# Fitting a nanobody to the end of a helix

How does a protein grip a surface that is greasy in the middle and polar at the edge? On our target, a polyketide cyclase from Burkholderiales, alanines, leucines and a tyrosine lie beside the acidic end of the chain, where the last helix leaves backbone groups exposed. A binder has to cover the nonpolar atoms while offering the polar ones a substitute for water.

The target sequence: MRTLNITVTLAVEPDAVMAYAADPRNLPHWAPGFARGIEPEGDEWVVHTDQGPVRLWFTPPNADGILDHVVRLPNGEEIMNTMRVLAHESGSTVSFVLHQRAGMSEAQFEQDAELVRADLLNLKALLED

The starting nanobody: EVQVVESGGGLVQPGGSLRLSCAASGFSDSFSEFRIGWYRQAPGNQHERVAIILSNGFTIYPDSVKGRFTISRDNAKNTGYLQMNSLKSEDTAVYYCATTNFKNFKNPSRYWGQGTQVTVSS

Predicted structure:
Amino acid sequence: MRTLNITVTLAVEPDAVMAYAADPRNLPHWAPGFARGIEPEGDEWVVHTDQGPVRLWFTPPNADGILDHVVRLPNGEEIMNTMRVLAHESGSTVSFVLHQRAGMSEAQFEQDAELVRADLLNLKALLED
Amino acid sequence: EVQVVESGGGLVQPGGSLRLSCAASGFSDSFSEFRIGWYRQAPGNQHERVAIILSNGFTIYPDSVKGRFTISRDNAKNTGYLQMNSLKSEDTAVYYCATTNFKNFKNPSRYWGQGTQVTVSS
């Protein structure tokens, strides 16, 4: 059972990173492999993925750099993702903590880690370059 | 052939204003898909990003220009703009426009203009 802290640094202040990343409507722009589209439903979101719709609960806007969110799969399984924006020098570090779930192979875990890293690099490219 | 051309630079007094334009043409994709960025470089300094507007209209400014500079876009005219108000001598630089399409994040399409000089001097 492994845990990875996947990080990216951006030459963009934390408040700007938060303002963009904390809005789930922006997910299709930086995480297109996960989110083909997104729409609100109550206090949750419906994310349209290649595997069909999933539910997303996203931490409300805050001043603490918290981007935690829960994905609820069609089978009812809930996946809690811990994500943070932290000040780093004159910019920011974005951190995503990935846990190997029970029954997940090493290959599946490594594939998930690469997908998360790609999403964080997309976010960096969109905001920083 | 893709072209990105800046205009609107010049000499201005401290406290004055300038409006820069970034005219783009020849893209195979829609201009609305591109991020527009303004950058500047003064002699002896590294380049600095001064404004970004994403395809969805989200904008980013560093503290050095926040509240004084405003980036905007007119997708119908394939043009981006930088409104610069309350100009200071520290804003003197060559200003560059860059357009970037992140349709393919592994190989984004990015095009730069040649730059336009802004000089703030009394």

A script chose the edits, making each variant from the best design so far, which I'll call the current lead. All structures and effects on binding were computed, not measured.

## 1. F105→P

My guess from the predictions was that F105→P greatly weakened binding. In the binder's CDR3 loop, F105 had rested against target N122, A125 and L126, but with proline no reliable pose emerged. Losing the broad ring and constraining the backbone may both have mattered.

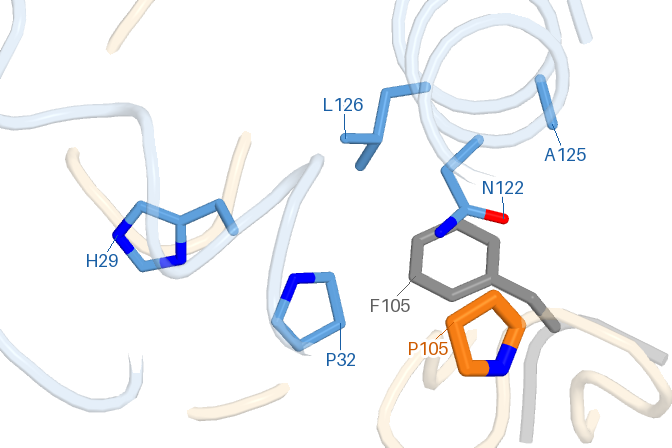
F105→P near target H29, P32, N122, A125 and L126, with the old side chain gray, the new one orange and the target blue. Each close-up shows one of several predicted models, with close polar atoms joined by dashes; the text follows the consensus of the predictions, so the two can differ.

## 2. I60→L

The predicted affinity conferred by I60→L exceeded that of the current lead. In CDR2, isoleucine had touched target L127, whereas leucine met target A16. Binder F58 now reached target L127, and binder R49 traded a hydrogen bond to the target backbone at A11 for one at L127. Moving the side chain's branch point apparently let its neighbors resettle. The edit was carried forward.

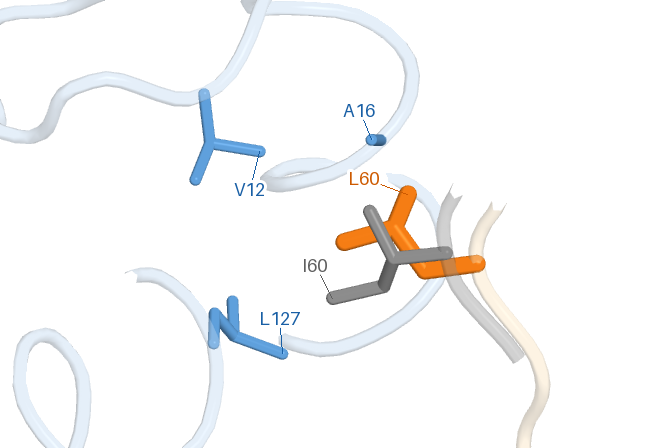
I60→L beside target V12, A16 and L127.

## 3. S28→T

In terms of predicted binding, S28→T left the binder about on par with the current lead. Neither residue at this CDR1 position kept any contact with the target, so the added methyl presumably had little to affect. Serine stayed.

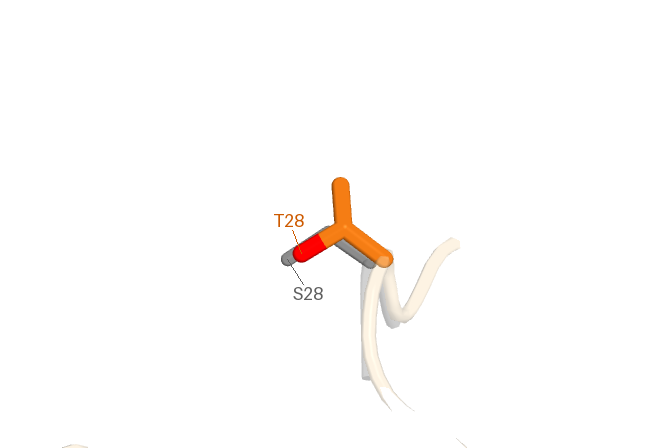
S28→T, with no target residue near enough to draw.

## 4. N56→D

Let's talk about N56→D, which hurt modelled binding badly. In CDR2, N56 had hydrogen-bonded to target N26 and leaned on target H29, while the aspartate variant could not be placed with confidence. Aspartate keeps the shape but exchanges a hydrogen-bond donor for a negative charge, and either change could have been responsible.

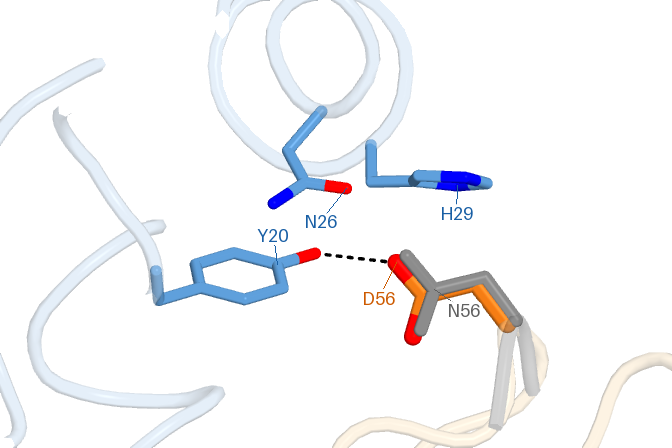
N56→D beside target Y20, N26 and H29.

## 5. R35→K

My reading of the computation was that R35→K strengthened binding. From CDR1, both side chains hydrogen-bonded to the backbone of target A125 and L126, but only arginine also pressed against target D129. The exposed carbonyls at a helix's end welcome positive charge, and lysine's compact tip may have fitted them better. Lysine joined L60 in the current lead.

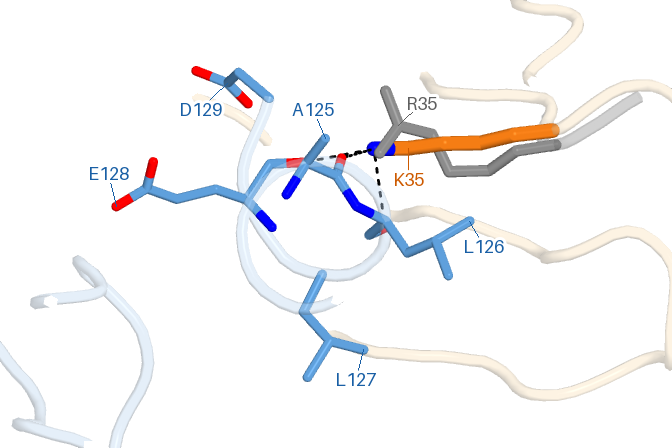
R35→K beside target residues A125 through D129.

## 6. F58→M

With F58→M, expected affinity trailed far behind that of the current lead. This CDR2 ring had covered target A19, Y20 and L127; methionine reached only target A16 and Y20. Binder L54, N56 and L60 also lost touch with target L126, H29 and A16, respectively. That spreading loss suggested that the rigid ring helped seat the whole loop.

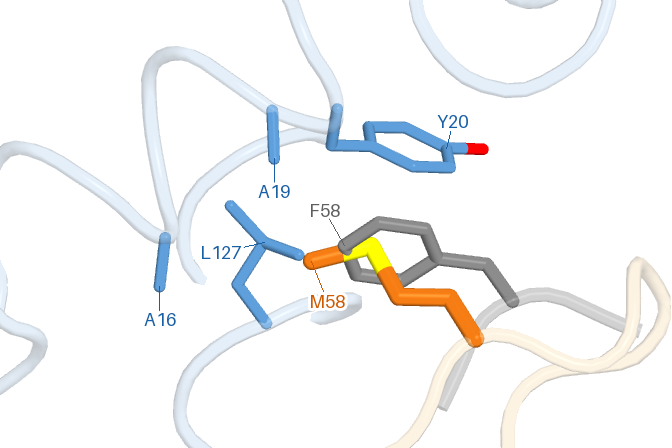
F58→M among target A16, A19, Y20 and L127.

## 7. L54→V

As a binder, the L54→V variant was predicted to be inferior to the current lead. Leucine in CDR2 had nestled against target Y20 and L126, which valine only grazed. Being a carbon shorter, it probably lacked the reach.

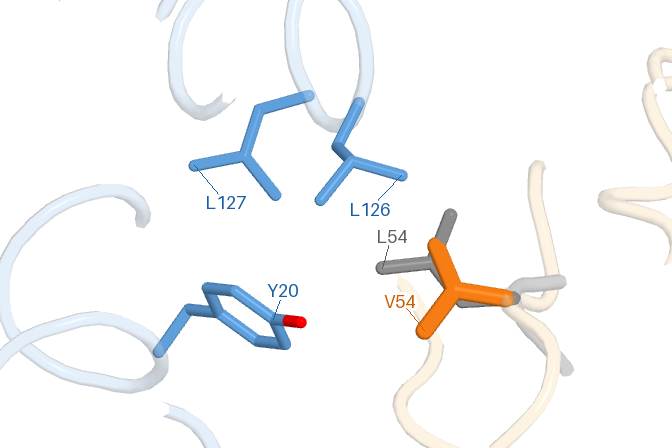
L54→V facing target Y20, L126 and L127.

## 8. R110→K

Let's turn to R110→K, which left computed binding essentially unchanged. At this CDR3 position both residues merely brushed target D129, and both are positively charged, so the interface probably saw little difference. Arginine stayed.

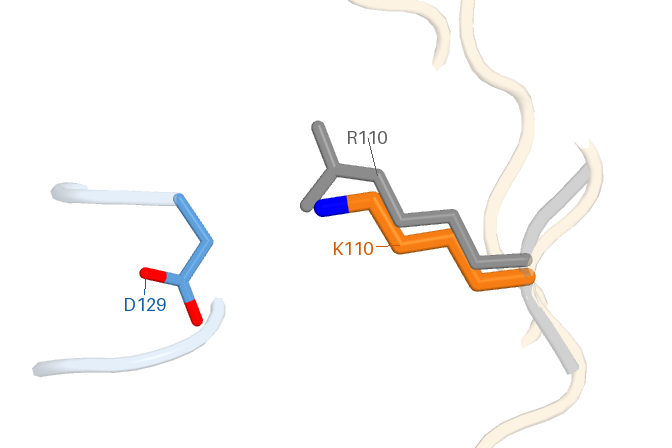
R110→K near target D129.

## 9. F58→Y

My guess from the modelling was that F58→Y weakened binding. Tyrosine kept the ring's contacts with target A19, Y20 and L127 and added a hydrogen bond to the backbone of target A16, so contacts alone did not explain the decline. Perhaps stripping water from the hydroxyl cost more than the bond repaid.

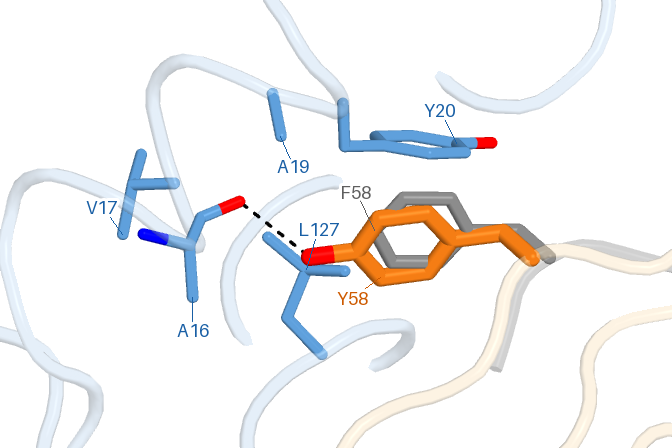
F58→Y among target A16, V17, A19, Y20 and L127.

## 10. L54→I

The affinity computed for L54→I fell short of the current lead's. Isoleucine met target Y20 and L126, just as leucine had, leaving no obvious cause. Like valine, though, it branches next to the backbone, so shape may explain both results better than reach alone.

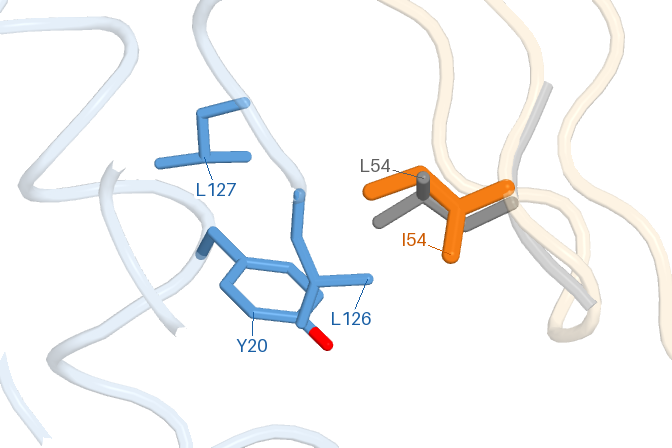
L54→I facing target Y20, L126 and L127.

## 11. F58→Q

In terms of modelled binding, F58→Q made the binder far inferior to the current lead. Phenylalanine had lain across target A19, Y20 and L127, but glutamine gave no trustworthy pose to inspect. A flexible, polar amide was presumably a poor match for that nonpolar patch.

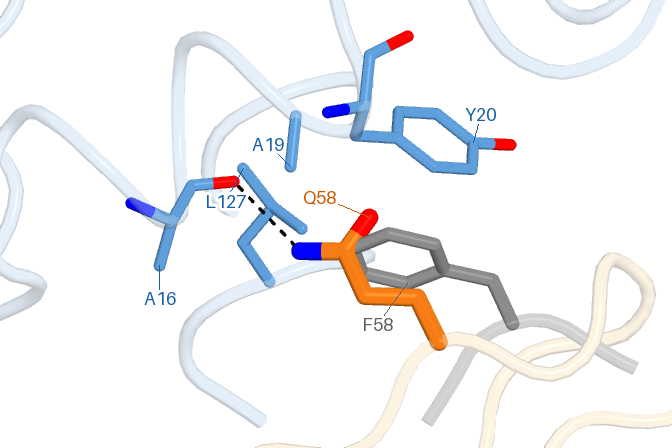
F58→Q with target A16, A19, Y20 and L127.

## 12. F102→Y

Let's talk about F102→Y, which helped predicted binding. The CDR3 ring still lay against target A125 and L126, and the residue gained a hydrogen bond to the backbone of target A125. Why would a hydroxyl pay here and not at binder position 58? Plausibly, at the helix's polar end, it could find a partner while staying partly in water. The edit joined K35 and L60 in the current lead.

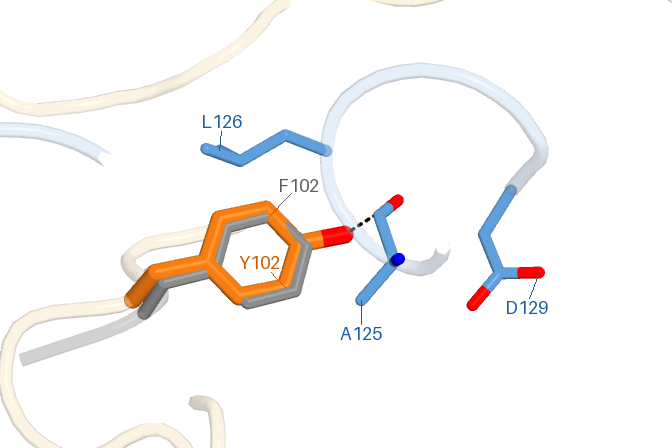
F102→Y beside target A125, L126 and D129.

## 13. K35→R

My reading of the prediction was that K35→R sharply weakened binding. Lysine by now hydrogen-bonded to the backbone of target A125, L126 and D129. Arginine lost the bond to target L126 and again pressed on target D129, while binder L60 parted from target A16. Both directions of this swap thus favored lysine, perhaps because arginine's broad tip crowded the chain's end.

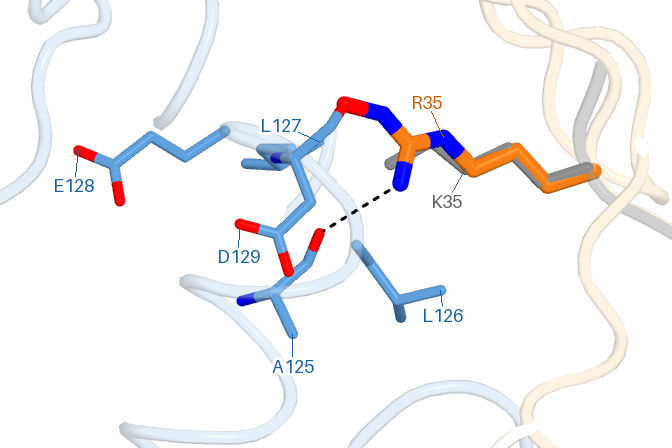
K35→R beside target residues A125 through D129.

## 14. R110→H

The modelled affinity conferred by R110→H trailed that of the current lead. Arginine had only skimmed target D129, and histidine made no lasting contact; binder R49 also stopped resting on target E128. Since lysine had been tolerated and histidine is mostly neutral, I suspected a lost attraction to the target's acidic tail.

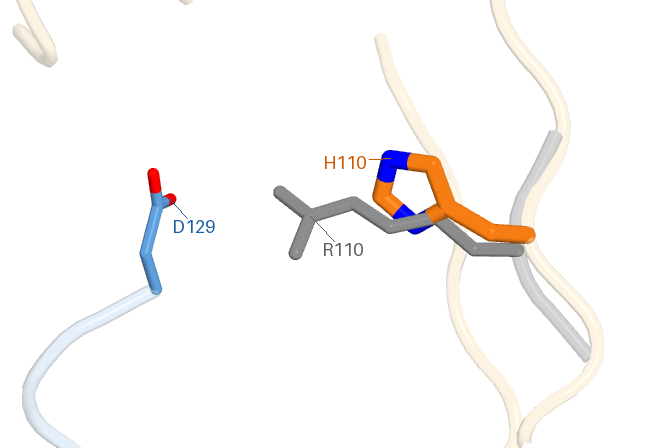
R110→H near target D129.

## 15. F58→W

For binding the target, F58→W was predicted to be inferior to the current lead. Tryptophan retained target A19, Y20 and L127, and added both packing and a backbone hydrogen bond at target A16. However, binder R49 lost its packing against target E128. As with tyrosine, a larger ring bearing a polar group may have fitted less comfortably despite touching more.

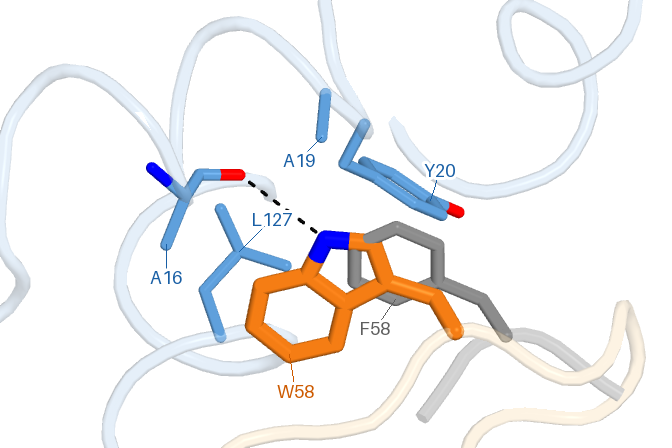
F58→W among target A16, A19, Y20 and L127.

## 16. K103→R

Consider K103→R, which made no real difference to expected binding. Neither side chain at this CDR3 position consistently engaged the target, and the charge was preserved. Lysine stayed.

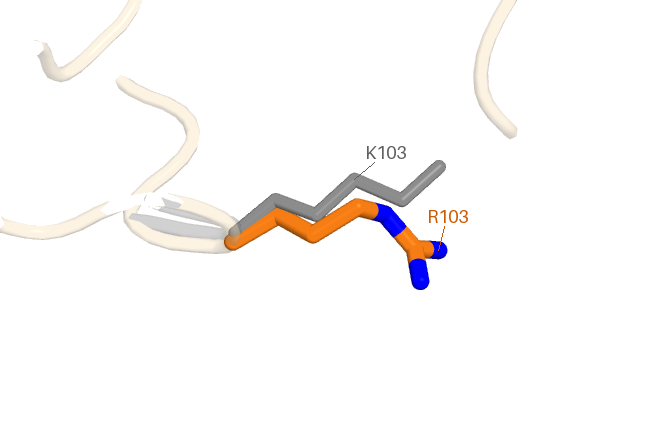
K103→R, with no target residue close enough to show.

## 17. R110→K

My guess from the computation was that R110→K, now tried alongside binder Y102, again left binding about the same. Both residues made only glancing contact with target D129, consistent with charge mattering more than shape here. The edit was not kept.

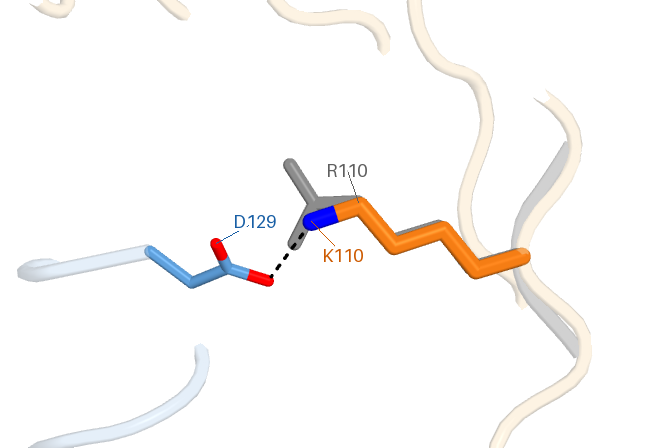
R110→K beside target D129.

## 18. F105→P

The predicted affinity conferred by F105→P, retried in this later background, fell far below the current lead's. This time there was a pose to read: phenylalanine had covered target N122 and L126, while proline held only the former. Binder R49 also lost its packing on target E128. The intervening gains apparently could not make up for exchanging the ring for proline.

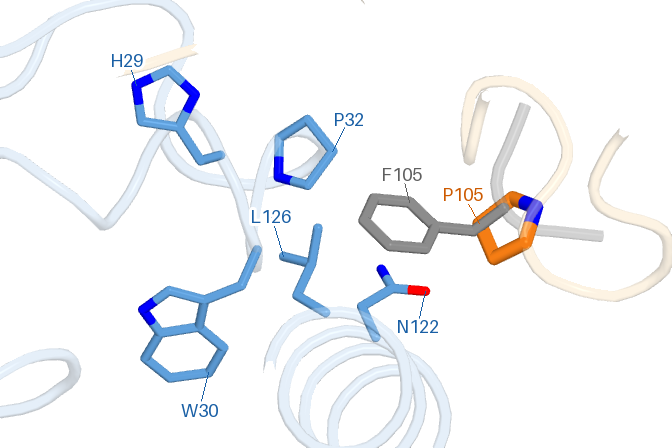
F105→P near target H29, W30, P32, N122 and L126.

## What this target wants

The best design carried R35→K + I60→L + F102→Y. It was predicted to bind far better than the start, with moderate confidence in its modelled interface.

Its sequence: EVQVVESGGGLVQPGGSLRLSCAASGFSDSFSEFKIGWYRQAPGNQHERVAIILSNGFTLYPDSVKGRFTISRDNAKNTGYLQMNSLKSEDTAVYYCATTNYKNFKNPSRYWGQGTQVTVSS

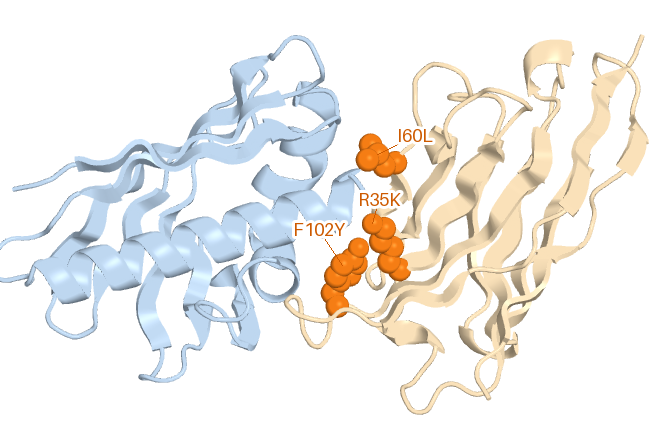
The final complex, with the target pale blue, the binder pale orange and the side chains from R35→K + I60→L + F102→Y as orange spheres.

Over the target's nonpolar patch, the predictions favored precisely shaped hydrophobic residues in CDR2. Binder F58 covered target A19, Y20 and L127, and outperformed methionine, glutamine, tyrosine and tryptophan. Leucine was preferred at binder position 54, against target Y20 and L126, and at position 60, against target V12, A16 and L127. Nearby, neutral binder N56 supplied a hydrogen bond to target N26.

Along the target's last helix, they favored rings on its flank and hydrogen-bond donors at its end: binder F105 for packing, K35 for the exposed backbone, and Y102 for both. A positive charge at binder position 110 seemed useful. Binder framework residues Y39 and R49 also bonded to the target's terminal backbone, and binder I52 touched target L127, but none was varied.

The predictions argued against proline at binder position 105, aspartate at 56, arginine at 35, histidine at 110, and branching next to the backbone at 54 or 60. They favored an added hydroxyl at the polar helix end, but over the greasy patch they preferred a plain phenyl ring.